# Nanobody mutations against a Bombus PDZ and LIM domain protein 4-like target

The target is PDZ and LIM domain protein 4-like from Bombus, possibly a single domain of it.

Target sequence: MDVDIKLSRSSNQAWGFRLSGGADFSFPMTVVRVSLGGLADQAGLKAGDIVTKVNGEAIQHLRHCEVRERLVNSGNEIMLSVVRNLKFKRAV

Starting nanobody, numbered sequentially along the chain: DVQLVESGGGLVQPGGSLRLSCAASESIIRRFLMAWYRQGPGEQRELVAVIAPDGDTDYADSVKGRFTISRDNAKNMVYLLMSNLRPEDTAVYYCNRLGYGPWGQGTQVTVSS

This is the structural model for those sequences.
């Protein structure tokens, strides 16, 4: 199921999530950690979410670092589109 | 760019089976997560099945055990085998790279007695 997660912050506080994967990996861009009580957790992001879009733009073709650059360049507001409840092997 | 054409839809009785095909214009699709979506009358498009480049798969709960997604990278094809079809499976079925648009015309599946 596709879910849009909007995150907003003031100043440079941490979003509270970690990504792994990308076009240069054997698995897609995936949320691997969400800090309990952090901004991402409060917004409803969950570990295991596969990120399909950043700010409405598809990212499956982007390498890991390119996705991170888009997040950094988005400042204090980002929208992540994710697919939830997929059970891919993490054989990397 | 990659063009994707869905086919294989039709009218089928409950309990029946159909195999949908998705033909890609370029072999680059073998590097993508590919997905089938469906949209029933008056409904939003929903994800049905996804397949990774390495062949790993997953499904919406409503179709688990009845639908099988597969791919043939040599032929640039993605398939959806639908078994034990129910009236609620009636929809236009779309193939795409996961998280991409725009959408093709899709292929209509109608399940009615």
């Amino acid at each position: 199921m596709d879910v849009d997660i909007k995150l907003s912050r003031s100043s440079n506080q941490a979003w509270g999530f970690r990504l792994s994967g990308g076009a240069d990996f054997s698995f897609p861009m995936t949320v691997v950690r969400v800090s309990l009580g952090g901004l991402a957790d409060q917004a409803g992001l969950k570990a295991g979410d596969i990120v399909t879009k950043v700010n409405g733009e598809a990212i499956q073709h982007l390498r890991h670092c390119e996705v991170r650059e888009r997040l950094v360049n988005s400042g204090n507001e980002i929208m992540l589109s994710v697919v939830r409840n997929l059970k891919f092997k993490r054989a990397v | 760019d990659v063009q994707l054409v869905e086919s294989g839809g039709g009218l089928v009785q409950p309990g029946g089976s159909l195999r949908l095909s998705c033909a890609a214009s370029e072999s680059i699709i073998r590097r993508f997560l590919m997905a089938w979506y469906r949209q029933g009358p008056g409904e939003q498009r929903e994800l049905v099945a996804v397949i990774a480049p390495d062949g790993d798969t997953d499904y919406a709960d409503s179709v688990k055990g009845r639908f099988t997604i597969s791919r043939d990278n040599a032929k640039n094809m993605v398939y959806l085998l639908m078994s034990n079809l129910r009236p609620e499976d009636t929809a236009v079925y779309y193939c795409n790279r996961l998280g991409y648009g725009p959408w093709g015309q899709g292929t209509q599946v109608t399940v009615s007695s």

Every binding outcome here is inferred from the interface of a predicted structure, and neither structures nor outcomes are measured.

## The CDR loops against target Q60, H61 and L86 to K89

The first candidate carries L33V, D56W, D58V and G99L. In CDR1, L33 packs against target P28, Q60 and F88. In CDR2, D56 and D58 lie against target F88 and L86 and hydrogen-bond to the backbone of K89 and K87, respectively, while G99 in CDR3 only grazes the target. Predicted binding is reduced, and the complex cannot be modelled with confidence. Tryptophan and valine cannot reproduce the aspartates' hydrogen bonding, which may contribute.

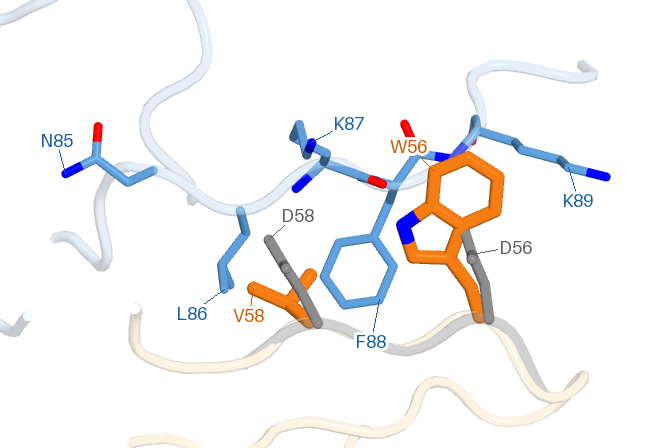
D56W and D58V near target N85 to K89, superposed on the parent pose, with old side chains gray, new ones orange and target residues blue. These views use one predicted model apiece and draw its polar contacts as dashes; some don't hold up in repeat predictions, and the text doesn't count them.

The next candidate pairs F32H with D56S. The ring of F32 in CDR1 rests on target Q60 and H61, and D56 reaches the backbone of target K89. This pair ranks worse than the parent sequence and has no reliable placement. Serine may be too short to replace the aspartate, although its effect cannot be separated from that of the histidine.

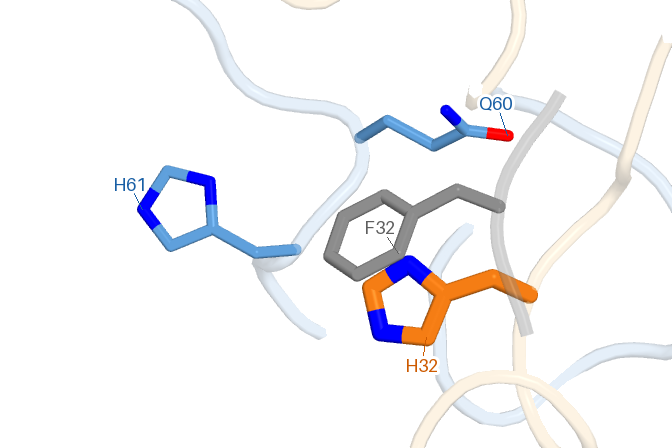
F32H beside target Q60 and H61.

L33G and Y100R remove the leucine that touches target P28, Q60 and F88 and the CDR3 tyrosine that packs on target A58 and Q60 and hydrogen-bonds to H61. Computed binding goes down, leaving the pose uncertain. Glycine offers no side chain for packing and arginine brings charge to a partly nonpolar patch, so either could be responsible.

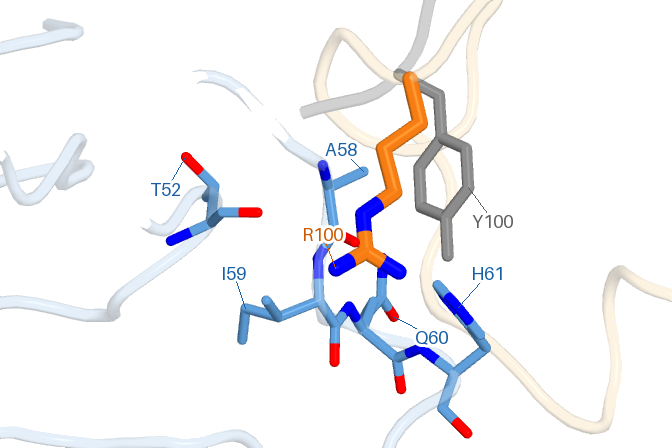
Y100R near target A58, Q60 and H61, superposed on the parent pose.

L33F alone puts an aromatic ring in place of the leucine that sits among target P28, Q60 and F88. The mutation is expected to reduce affinity, and no dependable complex emerges. The larger, more rigid side chain may not fit with its neighbours as they are in this parent sequence.

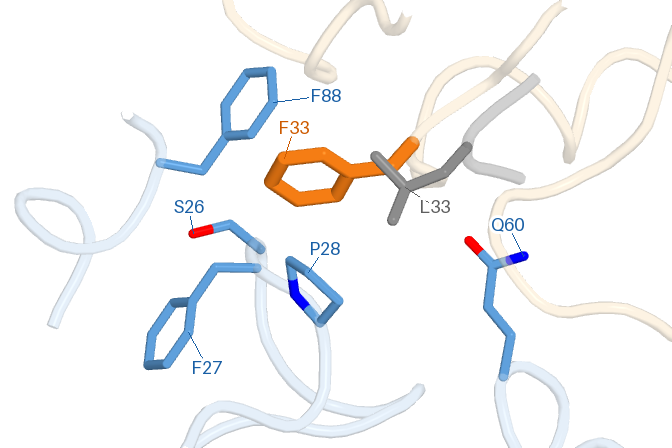
L33F among target S26, F27, P28, Q60 and F88.

D56S and D58N neutralize the aspartates that hydrogen-bond to the backbone of target K89 and K87. The candidate ranks worse, with an unresolved binding mode. Both replacements can still form hydrogen bonds, so polarity alone appears insufficient to hold this arrangement.

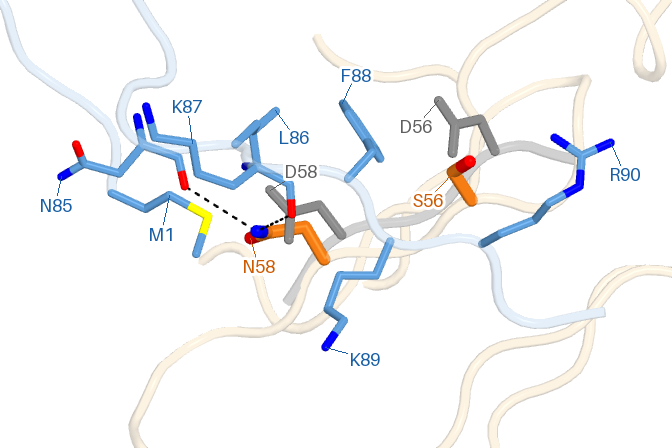
D56S and D58N alongside target N85 to R90.

Y100M exchanges the tyrosine lying on target A58 and Q60 for a flexible, nonpolar side chain. Predicted binding is reduced, and the model does not settle on a pose. Methionine lacks the hydroxyl group, and the starting arrangement may depend on the tyrosine's hydrogen bonding to target H61.

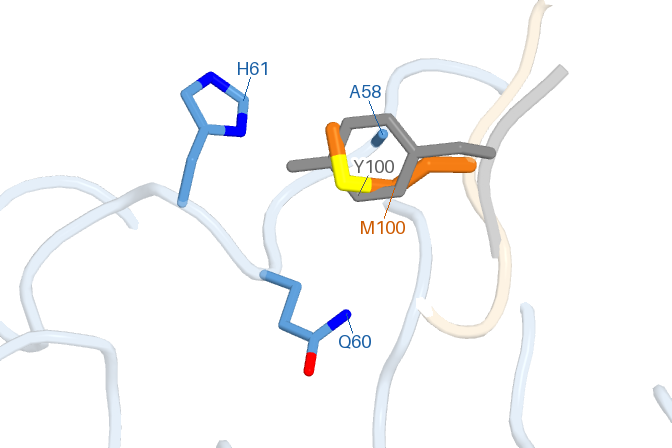
Y100M next to target A58, Q60 and H61.

D56N converts the carboxylate beside target F88 and the K89 backbone into an amide of nearly the same shape. Computed binding goes down, and the docking is unreliable. Losing a negative charge near the target's lysines, or an acceptor for the backbone, could matter in this setting.

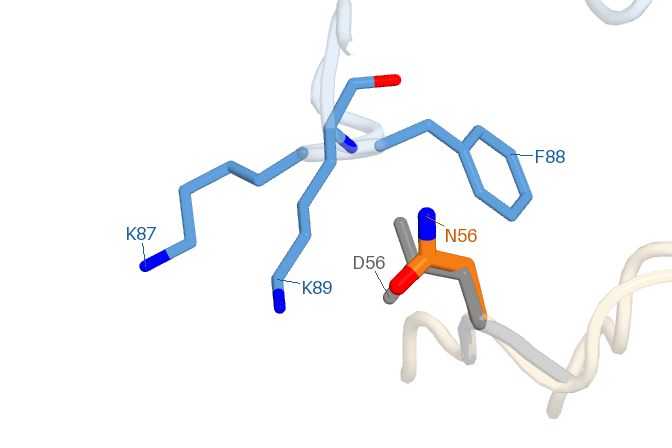
D56N near target K87, F88 and K89, superposed on the parent pose.

Another candidate combines L33N, A52V, D58H and Y100W. Binder L33 and A52 both touch target F88, D58 lies on L86, and Y100 meets A58, Q60 and H61. The set ranks worse and yields no trustworthy structure. It makes a nonpolar contact polar and adds bulk at the other sites, so no single cause can be assigned.

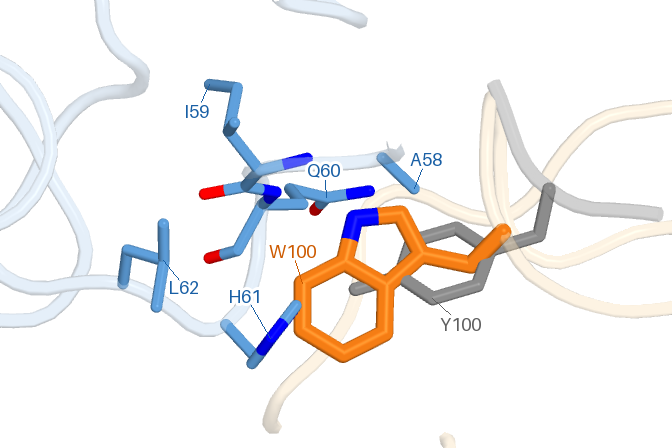
Y100W near target A58 to L62, superposed on the parent pose.

L33F, D56N, T57R and D58A are then introduced together. L33 contacts target P28, Q60 and F88, the aspartates bond to the backbone of K89 and K87, and T57 lies at the fringe of K87 and F88. Predicted binding is improved, and this candidate becomes the parent sequence. F33 now packs on target S26, F27 and P28. N56 stays on F88 and hydrogen-bonds to the backbone of both S26 and K89, which suits an amide able to donate and accept. Binder A58 packs on L86 and F88, whereas R57 makes only marginal contact.

The surrounding interface shifts as well. Binder L47 gains target L86, D54 gains S26, and R45 forms a backbone hydrogen bond with M1, while the packing of A52 on F88 and of L98 on V83 is lost. Since L33F and D56N each rank worse alone, the gain seems to need the combination. One possibility is that a small, uncharged residue at position 58 lets the loops settle differently, but no candidate isolates it.

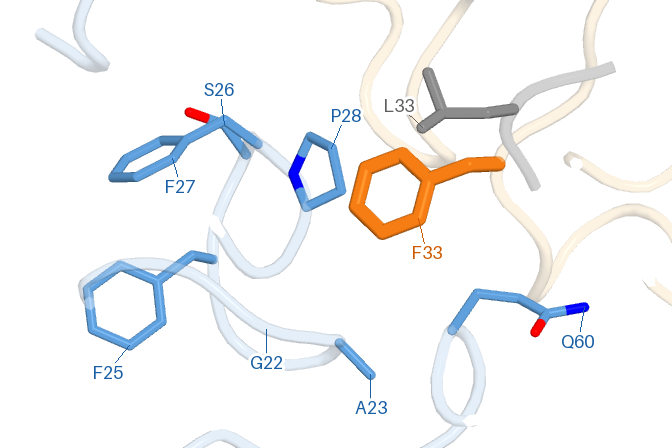
L33F with target G22, A23, F25 to P28 and Q60.

## CDR2 and its neighbours, from target S26 to F88

On this parent sequence, the next candidate makes A52I, Y59Q, R97P and Y100S. Binder A52 and Y59 only brush the target, the backbone of R97 hydrogen-bonds to target Q60, and Y100 packs on target A58 and Q60. Computed binding goes down sharply, with no credible pose. Proline could distort the CDR3 backbone at that hydrogen bond, and serine gives up most of the tyrosine's packing surface.

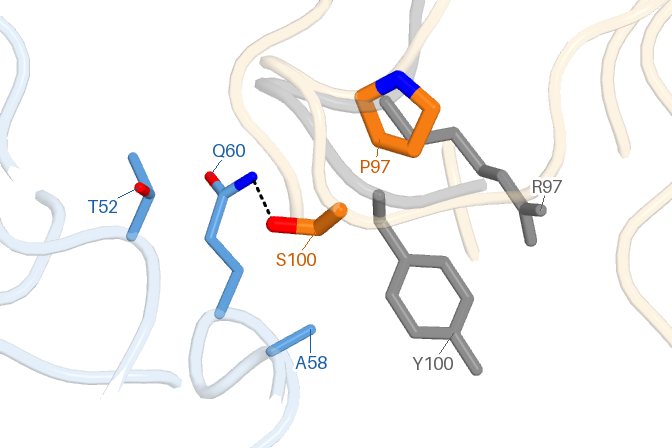
R97P and Y100S near target T52, A58 and Q60.

N56W and A58L enlarge the asparagine that bridges target S26 and K89 and the alanine that lies on target L86 and F88. The pair is expected to reduce affinity greatly, and the binder's position becomes uncertain. Tryptophan is unlikely to keep the bridge, and leucine may need more room than the site provides.

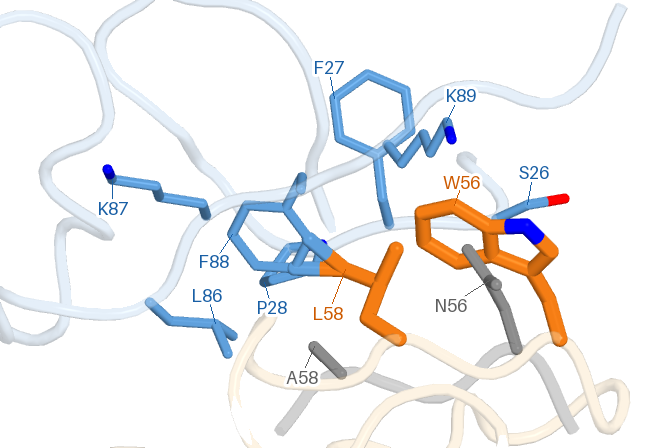
N56W and A58L with target S26 to P28 and L86 to K89.

F33M, V50K, D54T and N56Q alter the phenylalanine on target S26 to P28, the valine on F88, the aspartate on S26 and the bridging asparagine. This candidate ranks far worse, and its complex is poorly defined. A charged lysine against the target's aromatic F88 is a plausible liability, as is the extra length of glutamine.

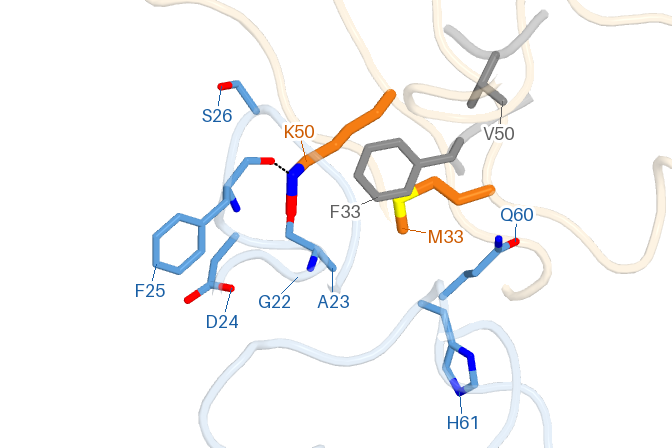
F33M and V50K near target G22 to S26, Q60 and H61.

N56I and R57I replace the asparagine bonded to the backbone of target S26 and K89 and the arginine that skirts K87 to K89. Predicted binding is strongly reduced, without a reliable model of the complex. Isoleucine has no side-chain hydrogen-bonding groups, making position 56 the likelier cause, though a role for R57 is not excluded.

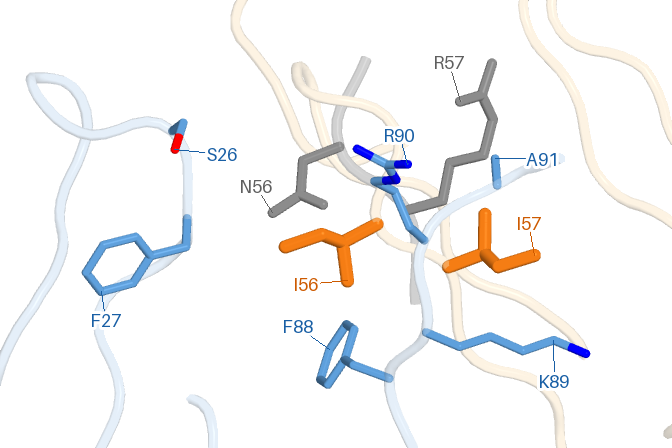
N56I and R57I near target S26, F27 and F88 to A91.

## CDR1 and CDR3 around target P28 and Q60

F33I and Y100N remove the aromatic rings that rest on target S26 to P28 and on target A58 and Q60. Computed binding goes down steeply, and no pose is well supported. Branched isoleucine may match the first surface poorly, while short, polar asparagine probably covers little of the second.

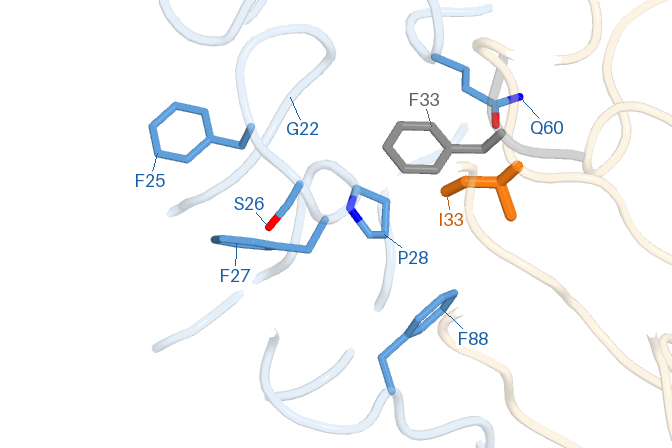
F33I with target G22, F25 to P28, Q60 and F88.

F33Y, N56E, A58F and G99P follow. Binder F33 lies on target S26 to P28, N56 bonds to the target backbone, A58 touches L86 and F88, and G99 is barely within reach of K53. The combination ranks much worse and cannot be placed confidently. Glutamate cannot donate hydrogen bonds as asparagine does, phenylalanine may crowd position 58, and proline constrains CDR3. The effect of the added hydroxyl at position 33 remains unknown.

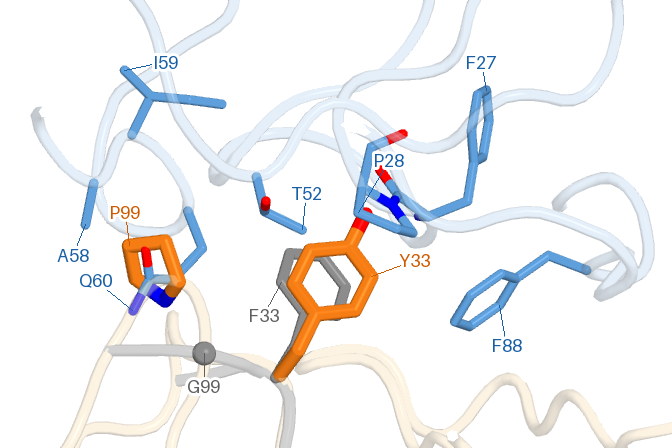
F33Y and G99P near target F27, P28, T52, A58, Q60 and F88, superposed on the parent pose.

Another candidate carries F33M, D54E, R57Q and Y100I. F33 and D54 both contact target S26, R57 is peripheral, and Y100 covers target A58 and Q60. A large reduction in affinity is expected, and the binding mode is again undetermined. Every replacement of F33 has accompanied a steep fall, which suggests that its ring matters, but each came with other mutations.

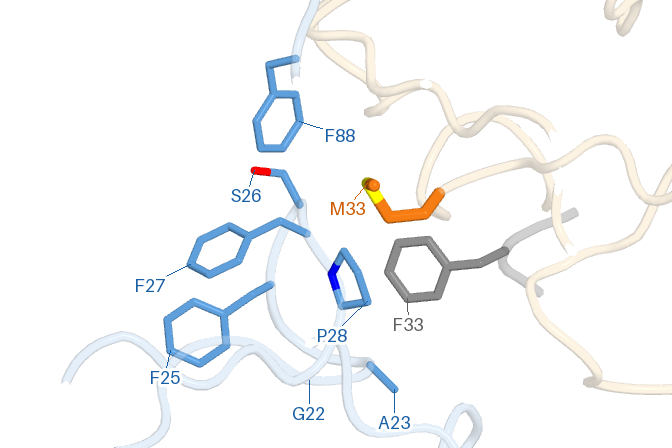
F33M with target G22, A23, F25 to P28 and F88.

F32H and Y100M are next combined. In the parent sequence, F32 packs on target H61, and Y100 packs on target A58 and Q60. Predicted binding is improved, and both mutations are carried forward. H32 lies against Q60, and M100 spans target A58, Q60 and H61. The backbone of F33 also gains a hydrogen bond to Q60, and binder A52 packs on S26.

Both mutations appeared in candidates that ranked worse than the starting nanobody, so context evidently matters. The tyrosine had already lost its hydrogen bonds to H61 in the rearranged interface, which may make a pliable methionine easier to accept. Histidine plausibly suits the polar Q60, but the credit cannot be divided between them.

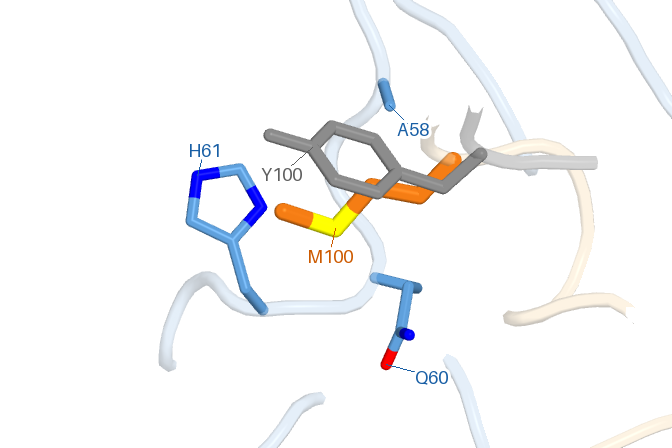
Y100M with target A58, Q60 and H61.

## The CDR2 edge near target N85 and L86

Y59L replaces a tyrosine that makes only glancing contact with target N85 and L86. Computed binding goes up, and the mutation is retained. L59 itself scarcely reaches L86, so its own contacts do not explain the gain. Binder L47 acquires a backbone hydrogen bond to target N85 and D54 a hydrogen bond to S26, while A52 loses its packing on S26. The smaller side chain may act indirectly by letting the interface adjust.

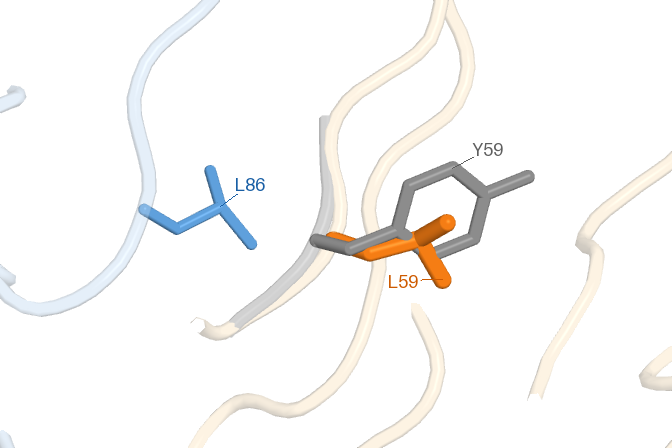
Y59L beside target L86.

## The interface as a whole

This last candidate is the best overall. It carries F32H, L33F, D56N, T57R, D58A, Y59L and Y100M, ranks far better than the starting nanobody, and has a confidently predicted interface.

Final sequence: DVQLVESGGGLVQPGGSLRLSCAASESIIRRHFMAWYRQGPGEQRELVAVIAPDGNRALADSVKGRFTISRDNAKNMVYLLMSNLRPEDTAVYYCNRLGMGPWGQGTQVTVSS

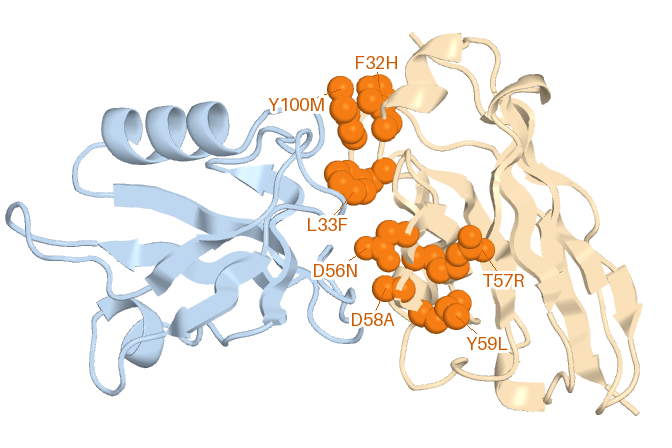
The final complex, with the target pale blue, the binder pale orange and side chains that differ from the start as orange spheres.

The predictions favor a binder that joins the target's S26 loop, its Q60 region and its L86 to F88 segment. Phenylalanine at position 33 is central, packing on target G22, S26, F27, P28 and Q60. Beside it, compact polar side chains at positions 54 and 56 hydrogen-bond to target S26, with N56 also resting on F88. Target L86 and F88 are covered by modest nonpolar residues, namely binder L47, V50 and a small alanine at position 58. Target Q60 takes backbone hydrogen bonds from binder F33 and R97 and is flanked by H32, L98 and a flexible, nonpolar M100. Leucine is preferred to tyrosine at the peripheral position 59.

The predictions disfavor candidates with larger or nonpolar replacements for N56, bulk at position 58, charge at position 50, proline in CDR3 or short polar residues at position 100, although these all come from combined mutations. The favored residues also appear to depend on one another: L33F, D56N and Y100M each reduce predicted binding when made alone in the starting nanobody, so the predictions support them as part of the full set.